The target was the pentacotripeptide-repeat region of a PRORP domain-containing protein from Amygdaloideae.

Target sequence: MKLLRSSSNPWRGYAISRVFGALFYSTEVLPSSSSPPFELLHSRIWQIRNPRDSILPVLRQWRVEGGDVKQPELQGFIKRLRGYRRYCHALQISEWMSDEMKHVLRPGDIAVRLDLTSKVHGLEEAERYFDSIPESLKVVPVYGALLYCYAKHNCLEKAESVFEKMKELGFLKVPLCYNTMLNLYSQMGKHGKPLRM

Starting nanobody, numbered sequentially along the chain: QVQLVESGGGLVQAGGSLRLSCAASGSISNIVAMGWYRQAPGKERELVAAITSDGTTNYADSVKGRFTISRDNAKNTVYLQMNSLKPEDTAVYYCNFVTSGDRGRRTVLVEYWGKGTPVTVSS

Folding the sequences together gives this model.
């Protein structure tokens, strides 16, 4: 896959988010819009307008009604909710997927939860989550999500440390992580700090 | 009680090969990853290779192309084929399984570790 875009703008939220989204999930879920049960659940989820209202009662009621929902469908809902910046709802589904549906999280799911945890609960909680993940599951998407979290929070030293660790692990085979660091250096230059490369 | 039993370590000449195996004794379910770590004297334990439940593999850069991780899900067994061994590969090798377990209502990742099998690569 080529770089995100031919644009040289290193701080593009859509471009970075789309690439990290692909890294977080190995395959994109293509939900059938012709499936009436899926469309009904989707409609109920989207009717929740207040960010403080939990999405979980909708999911639990769906299950009480005998409805089924598979892991790829939940991943699809998470992806759409992230696109609309409904991070609390997306995180609720991520946690419900493992805690109540007992789905086994893949590395992409872990990476998405790490990103959502940082957006909803802050960087310290995201760091605790990352530390709780066994090393055998800290593969490219998981480290990439951590690097992105530090870059998003302008944590230069920690981002550099993660980048060096990813280099040691052989995870820097694609330009995405370099582009993330370049974007961070650009943001730090806007705040008067010298560029470091 | 789950115990991981490693085998296949030992002394080998540089350029040689070894195959490590590790099996879970006892009842184990919901395995999300299996892997091999190693620790050389005076160094931190490092991940050598891992295989996730979906078959995705990951290797330390220093062993890529020489080592191959594989598994037998029916036997809850993970293998590490180590080819073209170098003196730098000398270490105690540890088997690791990661499972999805519960703590109250939350799902947590639970690690199991083997006791280690020494591998010595002589020049």
């Amino acid at each position: 896959m080529k770089l995100l875009r031919s644009s040289s703008n290193p701080w593009r939220g859509y471009a970075i988010s789309r690439v990290f989204g692909a890294l977080f999930y190995s395959t994109e879920v293509l939900p059938s819009s012709s499936s009436p049960p899926f469309e009904l659940l989707h409609s109920r989820i989207w009717q929740i307008r207040n960010p403080r209202d939990s999405i979980l009662p909708v999911l639990r009621q769906w299950r009480v009604e005998g409805g089924d929902v598979k892991q790829p469908e939940l991943q699809g809902f998470i992806k759409r909710l992230r696109g609309y910046r409904r991070y609390c709802h997306a995180l609720q589904i991520s946690e419900w997927m493992s805690d109540e549906m007992k789905h086994v999280l893949r590395p992409g799911d872990i990476a998405v939860r790490l990103d959502l945890t940082s957006k909803v609960h802050g960087l310290e909680e995201a760091e605790r989550y990352f530390d709780s993940i066994p090393e055998s599951l800290k593969v490219v998407p998981v480290y990439g999500a951590l690097l992105y979290c530090y870059a998003k929070h302008n944590c230069l030293e920690k981002a550099e440390s993660v980048f060096e660790k990813m280099k040691e692990l052989g995870f820097l085979k694609v330009p995405l992580c370099y582009n993330t660091m370049l974007n961070l250096y650009s943001q730090m230059g806007k705040h008067g700090k010298p560029l470091r490369m | 009680q789950v115990q991981l039993v490693e085998s296949g370590g030992g002394l080998v000449q540089a350029g040689g090969s070894l195959r490590l195996s590790c099996a879970a004794s006892g009842s184990i379910s919901n395995i999300v990853a299996m892997g091999w770590y190693r620790q050389a004297p005076g160094k931190e334990r490092e991940l050598v290779a891992a295989i996730t439940s979906d078959g995705t593999t990951n290797y330390a850069d220093s062993v890529k192309g020489r080592f191959t991780i594989s598994r037998d899900n029916a036997k809850n067994t993970v293998y590490l084929q180590m080819n073209s061994l170098k003196p730098e590969d000398t270490a105690v090798y540890y088997c690791n399984f990661v499972t999805s377990g519960d703590r109250g209502r939350r799902t947590v990742l639970v690690e199991y570790w083997g006791k280690g099998t020494p591998v010595t690569v002589s020049s």

All structures and binding outcomes described here came from a model, and none was measured.

In the first trial, changing the binder's T to S at position 107 was predicted to make binding much weaker. This CDR3 threonine had rested against target S98 and hydrogen-bonded to S98 and D99. Serine kept the hydroxyl, yet the variant could not be placed reliably, suggesting that the missing methyl group had helped with packing or loop shape. The starting design remained the parent sequence.

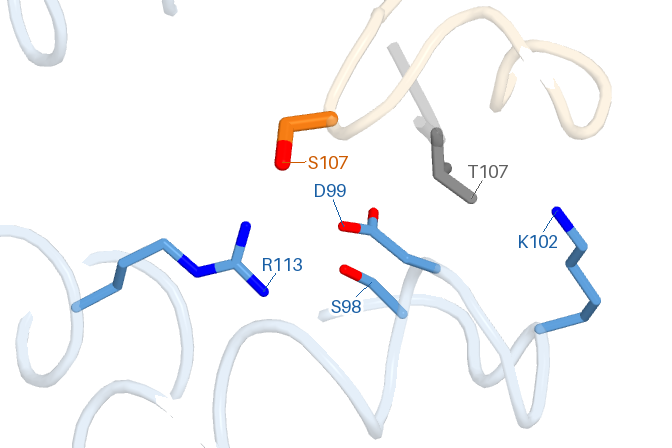
T to S at position 107, overlaid on the parent pose near target S98 and D99, with the old side chain gray, the new one orange and target residues blue. Throughout, dashed lines are the polar contacts of just the one model drawn; the text follows the consensus of the predictions, so the two can differ.

When the second trial introduced A to I at position 33, the model showed much looser binding. The CDR1 alanine had touched target L137, whereas isoleucine yielded no dependable binding mode. A branched side chain probably needed more room than was available, and alanine stayed.

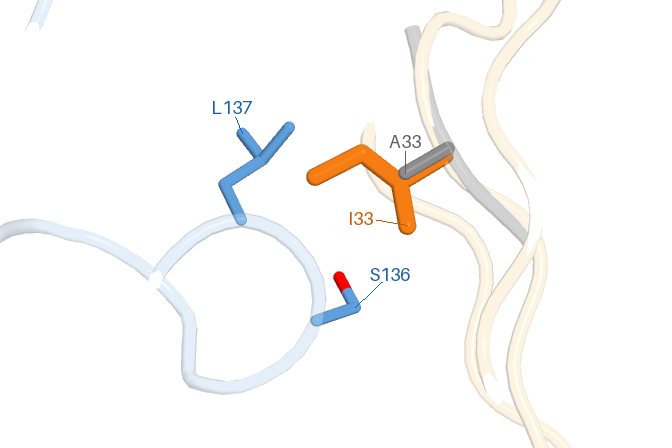
A to I at position 33, overlaid on the parent pose near target S136 and L137.

The third trial compared V to A at position 32 with the parent sequence, and the computed outcome was strongly positive for binding. The CDR1 valine had contacted target V104 and L137, while alanine touched only L137. Binder T52 now also reached L137, and binder T107 gained a hydrogen bond to target D99. The smaller side chain may have let the nanobody settle more snugly. This variant became the parent sequence.

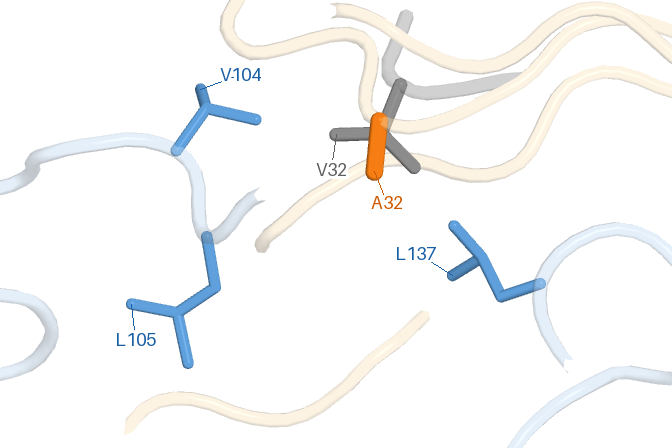
V to A at position 32, with target V104, L105 and L137.

In the fourth trial's variant, D to R at position 102, the predicted interaction was weakened. This CDR3 residue exchanged a salt bridge with target K102 for one with target D99, while binder T107 lost its backbone hydrogen bond to D99. Arginine may have disturbed a site already served by binder R106 and T107. It was not kept.

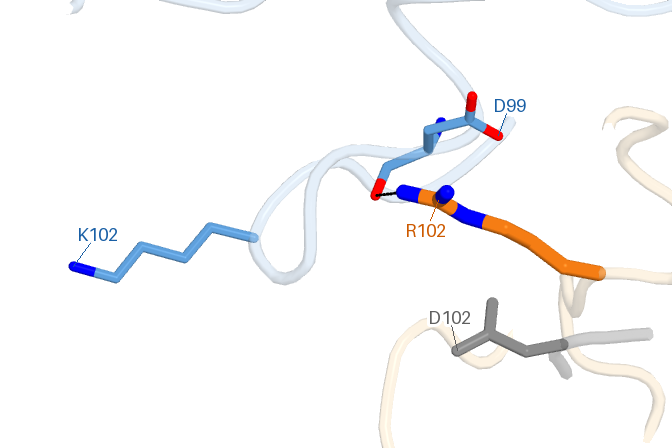
D to R at position 102, with target D99 and K102.

Adding D to V at position 54 and E to L at position 111 in the fifth trial was expected to make binding much weaker. In CDR2, valine lay against target R106 and P107 as aspartate had. In CDR3, leucine only grazed target P134, on which glutamate had rested, and binder T107 lost hydrogen bonds to target D99. Both substitutions removed a negative charge, but their effects could not be separated, and both were dropped.

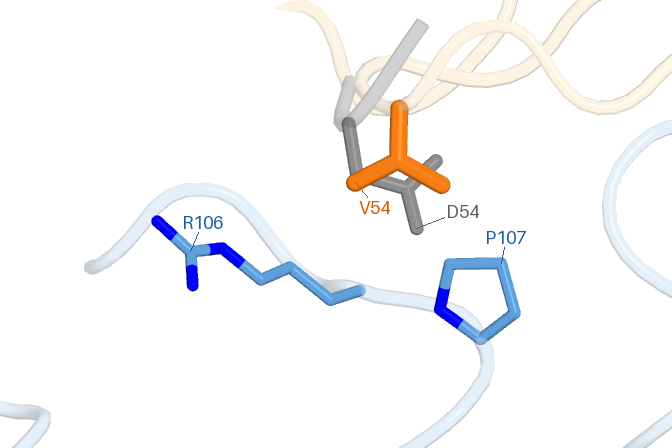
D to V at position 54, with target R106 and P107.

With A to Q at position 33 introduced in the sixth trial, the prediction was for much looser binding. The nanobody adopted a different pose, in which this residue left target L137, met P175 and Y178, and hydrogen-bonded to N179. A polar and a nonpolar replacement had now both fared badly, implying that the original site had little room to spare. Alanine was again retained.

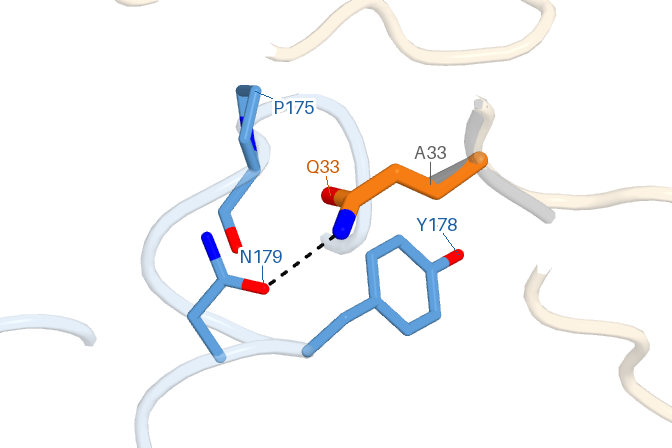
A to Q at position 33, with the parent binder overlaid on the new pose near target P175, Y178 and N179.

The seventh trial set L to K at position 109 against the parent sequence, with a strongly negative computed outcome. The CDR3 leucine had covered target P134 and L137, but lysine scarcely reached P134. The pose shifted, and binder T107 lost contacts with target S98 and D99. A charged group probably suited this nonpolar patch poorly, and the substitution was discarded.

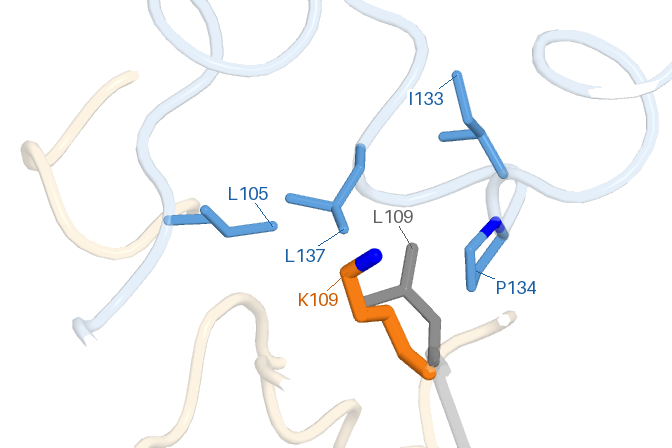
L to K at position 109, with target L105, I133, P134 and L137.

In the eighth trial's variant, D to Y at position 54, the modelled interaction was greatly weakened. Aspartate had lain against target R106 and P107. With tyrosine, the model found no trustworthy arrangement of the complex, leaving no contacts to explain the loss. The parent sequence stood.

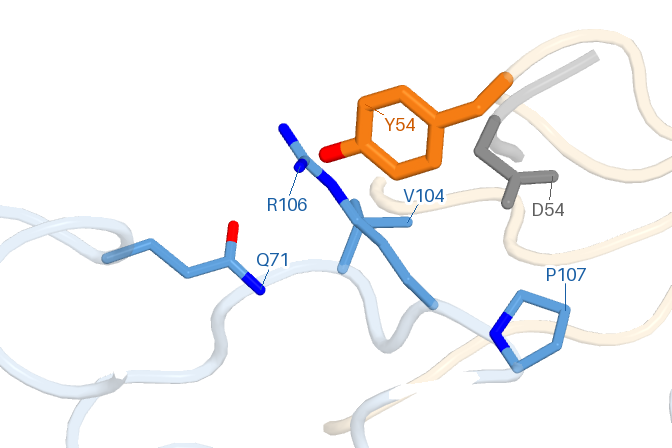
D to Y at position 54, with target V104, R106 and P107.

In the ninth trial, changing S to Q at position 100 was predicted to make binding tighter. The CDR3 serine had only brushed target V104. Glutamine packed against it and hydrogen-bonded to the backbone of target H103 and L105, its extra length apparently bringing an amide within reach of the loop's main chain. The substitution was carried forward.

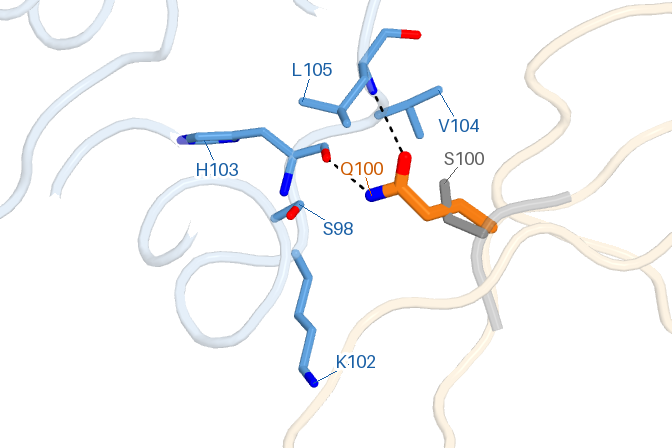
S to Q at position 100, with target H103, V104 and L105.

When the tenth trial introduced N to V at position 30 and E to A at position 111, the model showed much looser binding. Valine preserved the CDR1 contact with target V104, but alanine lost target P134 and found no lasting partner. Binder T107 also lost a hydrogen bond to target S98. As in the fifth trial, removing E111 was a plausible cause, though it was not tested alone. Neither substitution was kept.

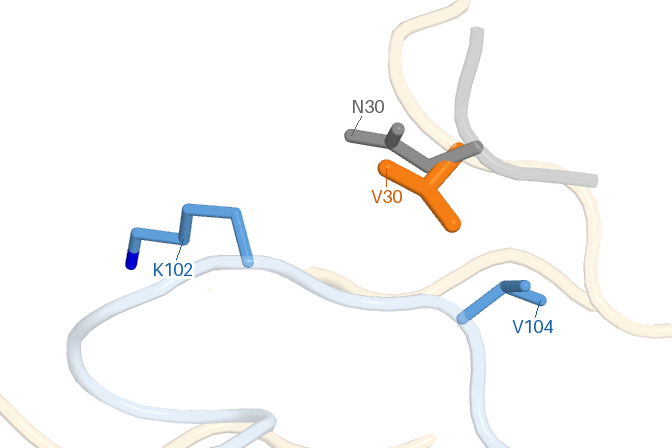
N to V at position 30, with target K102 and V104.

The eleventh trial compared N to M at position 58 with the parent sequence, and the computed outcome was essentially flat. Methionine retained the CDR2 contacts with target V139 and F171 and added S136. The extra contact brought no clear benefit, so asparagine stayed.

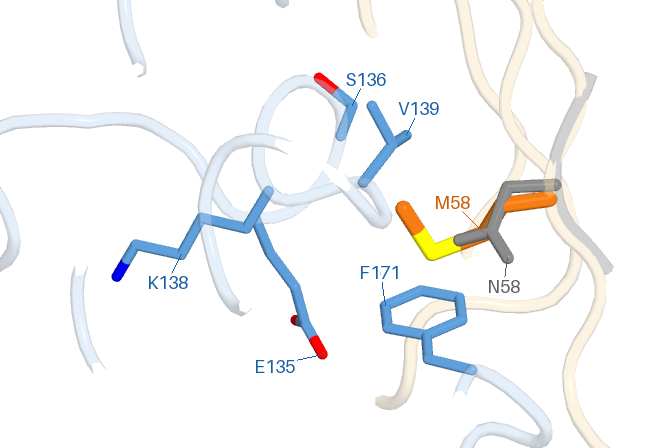
N to M at position 58, with target S136, V139 and F171.

In the twelfth trial's variant, T to Y at position 52 with D to Y at position 54, the predicted interaction was roughly preserved. Binder Y52 kept contact with target P107 and L137 and added packing and a hydrogen bond to the backbone at S136. Binder Y54 hydrogen-bonded to target R106. However, binder N30, A32 and A50 lost contacts, perhaps offsetting these gains. Tyrosine at position 54 was thus tolerated here, unlike in the eighth trial, possibly owing to Y52 or Q100. The parent sequence was unchanged.

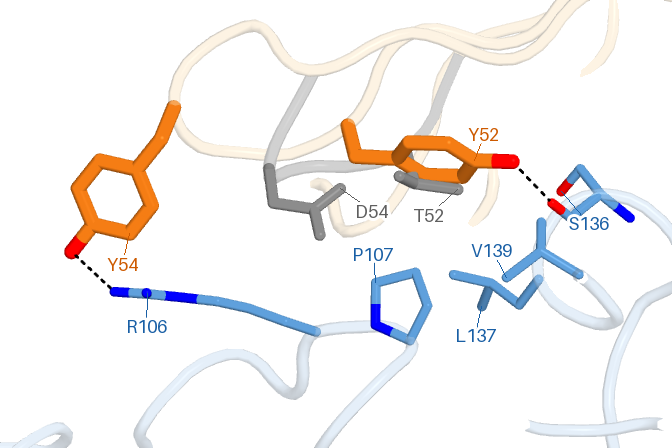
T to Y at position 52 and D to Y at position 54, with target R106, P107, S136 and L137.

Adding D to L at position 102 and L to F at position 109 in the thirteenth trial was expected to make binding tighter. Binder L102 gave up the salt bridge and instead lay against target D99 and K102. Binder F109 kept target P134 and L137 and extended to L105, I110 and I133. The aromatic ring plausibly filled this hydrophobic patch more completely, although neither substitution could be credited alone. Both entered the parent sequence.

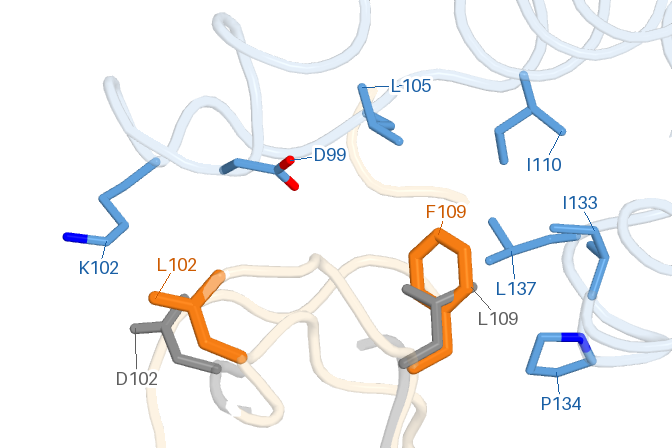
D to L at position 102 and L to F at position 109, with target D99, K102, L105, I110, I133, P134 and L137.

When the fourteenth trial introduced N to M at position 58 into this new parent sequence, predicted binding held about steady. Methionine touched target V139 and F171 just as asparagine had, and contacts gained elsewhere made no evident difference. The site seemed to accept either side chain, and asparagine remained.

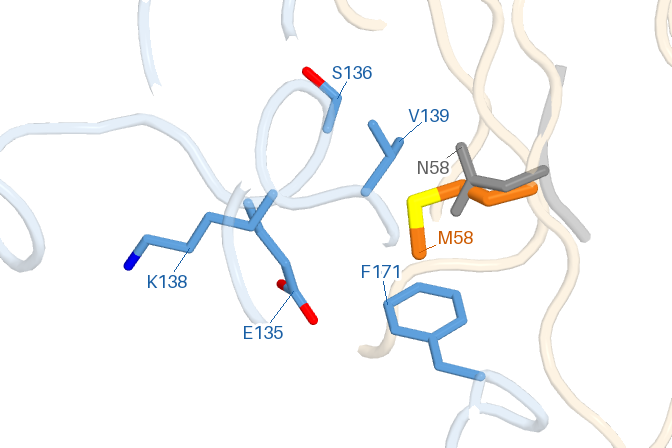
N to M at position 58, with target V139 and F171.

The fifteenth trial set T to E at position 52 and Q to G at position 100 against the parent sequence, with a strongly negative computed outcome. Glycine forfeited glutamine's contacts with target H103, V104 and L105. In a shifted pose, glutamate kept target P107, lost L137 and formed a salt bridge with R18. The missing hydrogen bonds, a more flexible CDR3 or a charge beside nonpolar residues could each have contributed. Both substitutions were rejected.

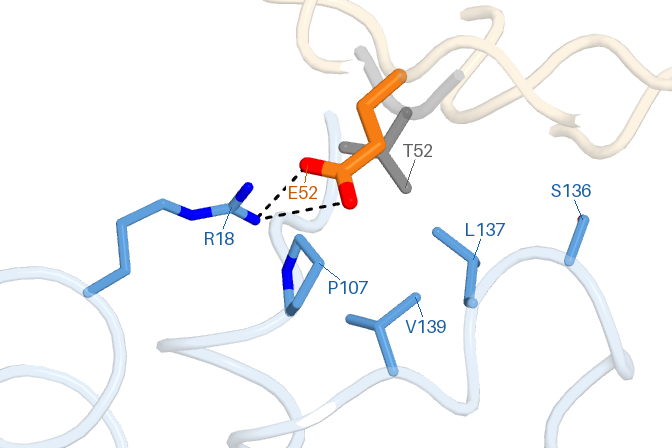
T to E at position 52, with target R18, P107 and L137.

The best design came from the thirteenth trial and was predicted to bind far better than the start, with a confidently modelled interface. It carried V to A at position 32, S to Q at position 100, D to L at position 102 and L to F at position 109.

Final sequence: QVQLVESGGGLVQAGGSLRLSCAASGSISNIAAMGWYRQAPGKERELVAAITSDGTTNYADSVKGRFTISRDNAKNTVYLQMNSLKPEDTAVYYCNFVTQGLRGRRTVFVEYWGKGTPVTVSS

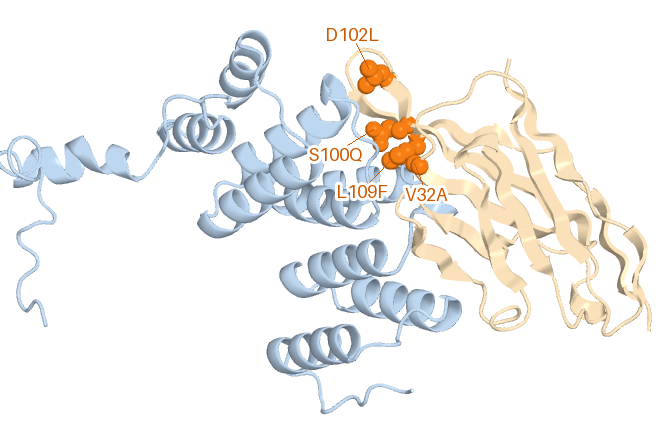
The whole final complex, with the target pale blue, the binder pale orange and side chains that differ from the start as orange spheres.

The predictions favored a binder that covered the target's hydrophobic patch around P134 and L137, with a large nonpolar side chain such as phenylalanine at binder position 109 and small alanines at 32 and 33. Beside that patch, they favored glutamine at binder position 100, hydrogen-bonded to the target's loop backbone, and threonine at 107 against target S98 and D99. Binder R106, never varied, paired with target E95 and D99. Binder position 58 accepted asparagine or methionine, and 102 accepted leucine alongside F109. The predictions argued against bulk at binder position 33, lysine at 109, arginine at 102 and serine at 107. Less certainly, they discouraged replacing binder E111 or introducing tyrosine at 54 on its own.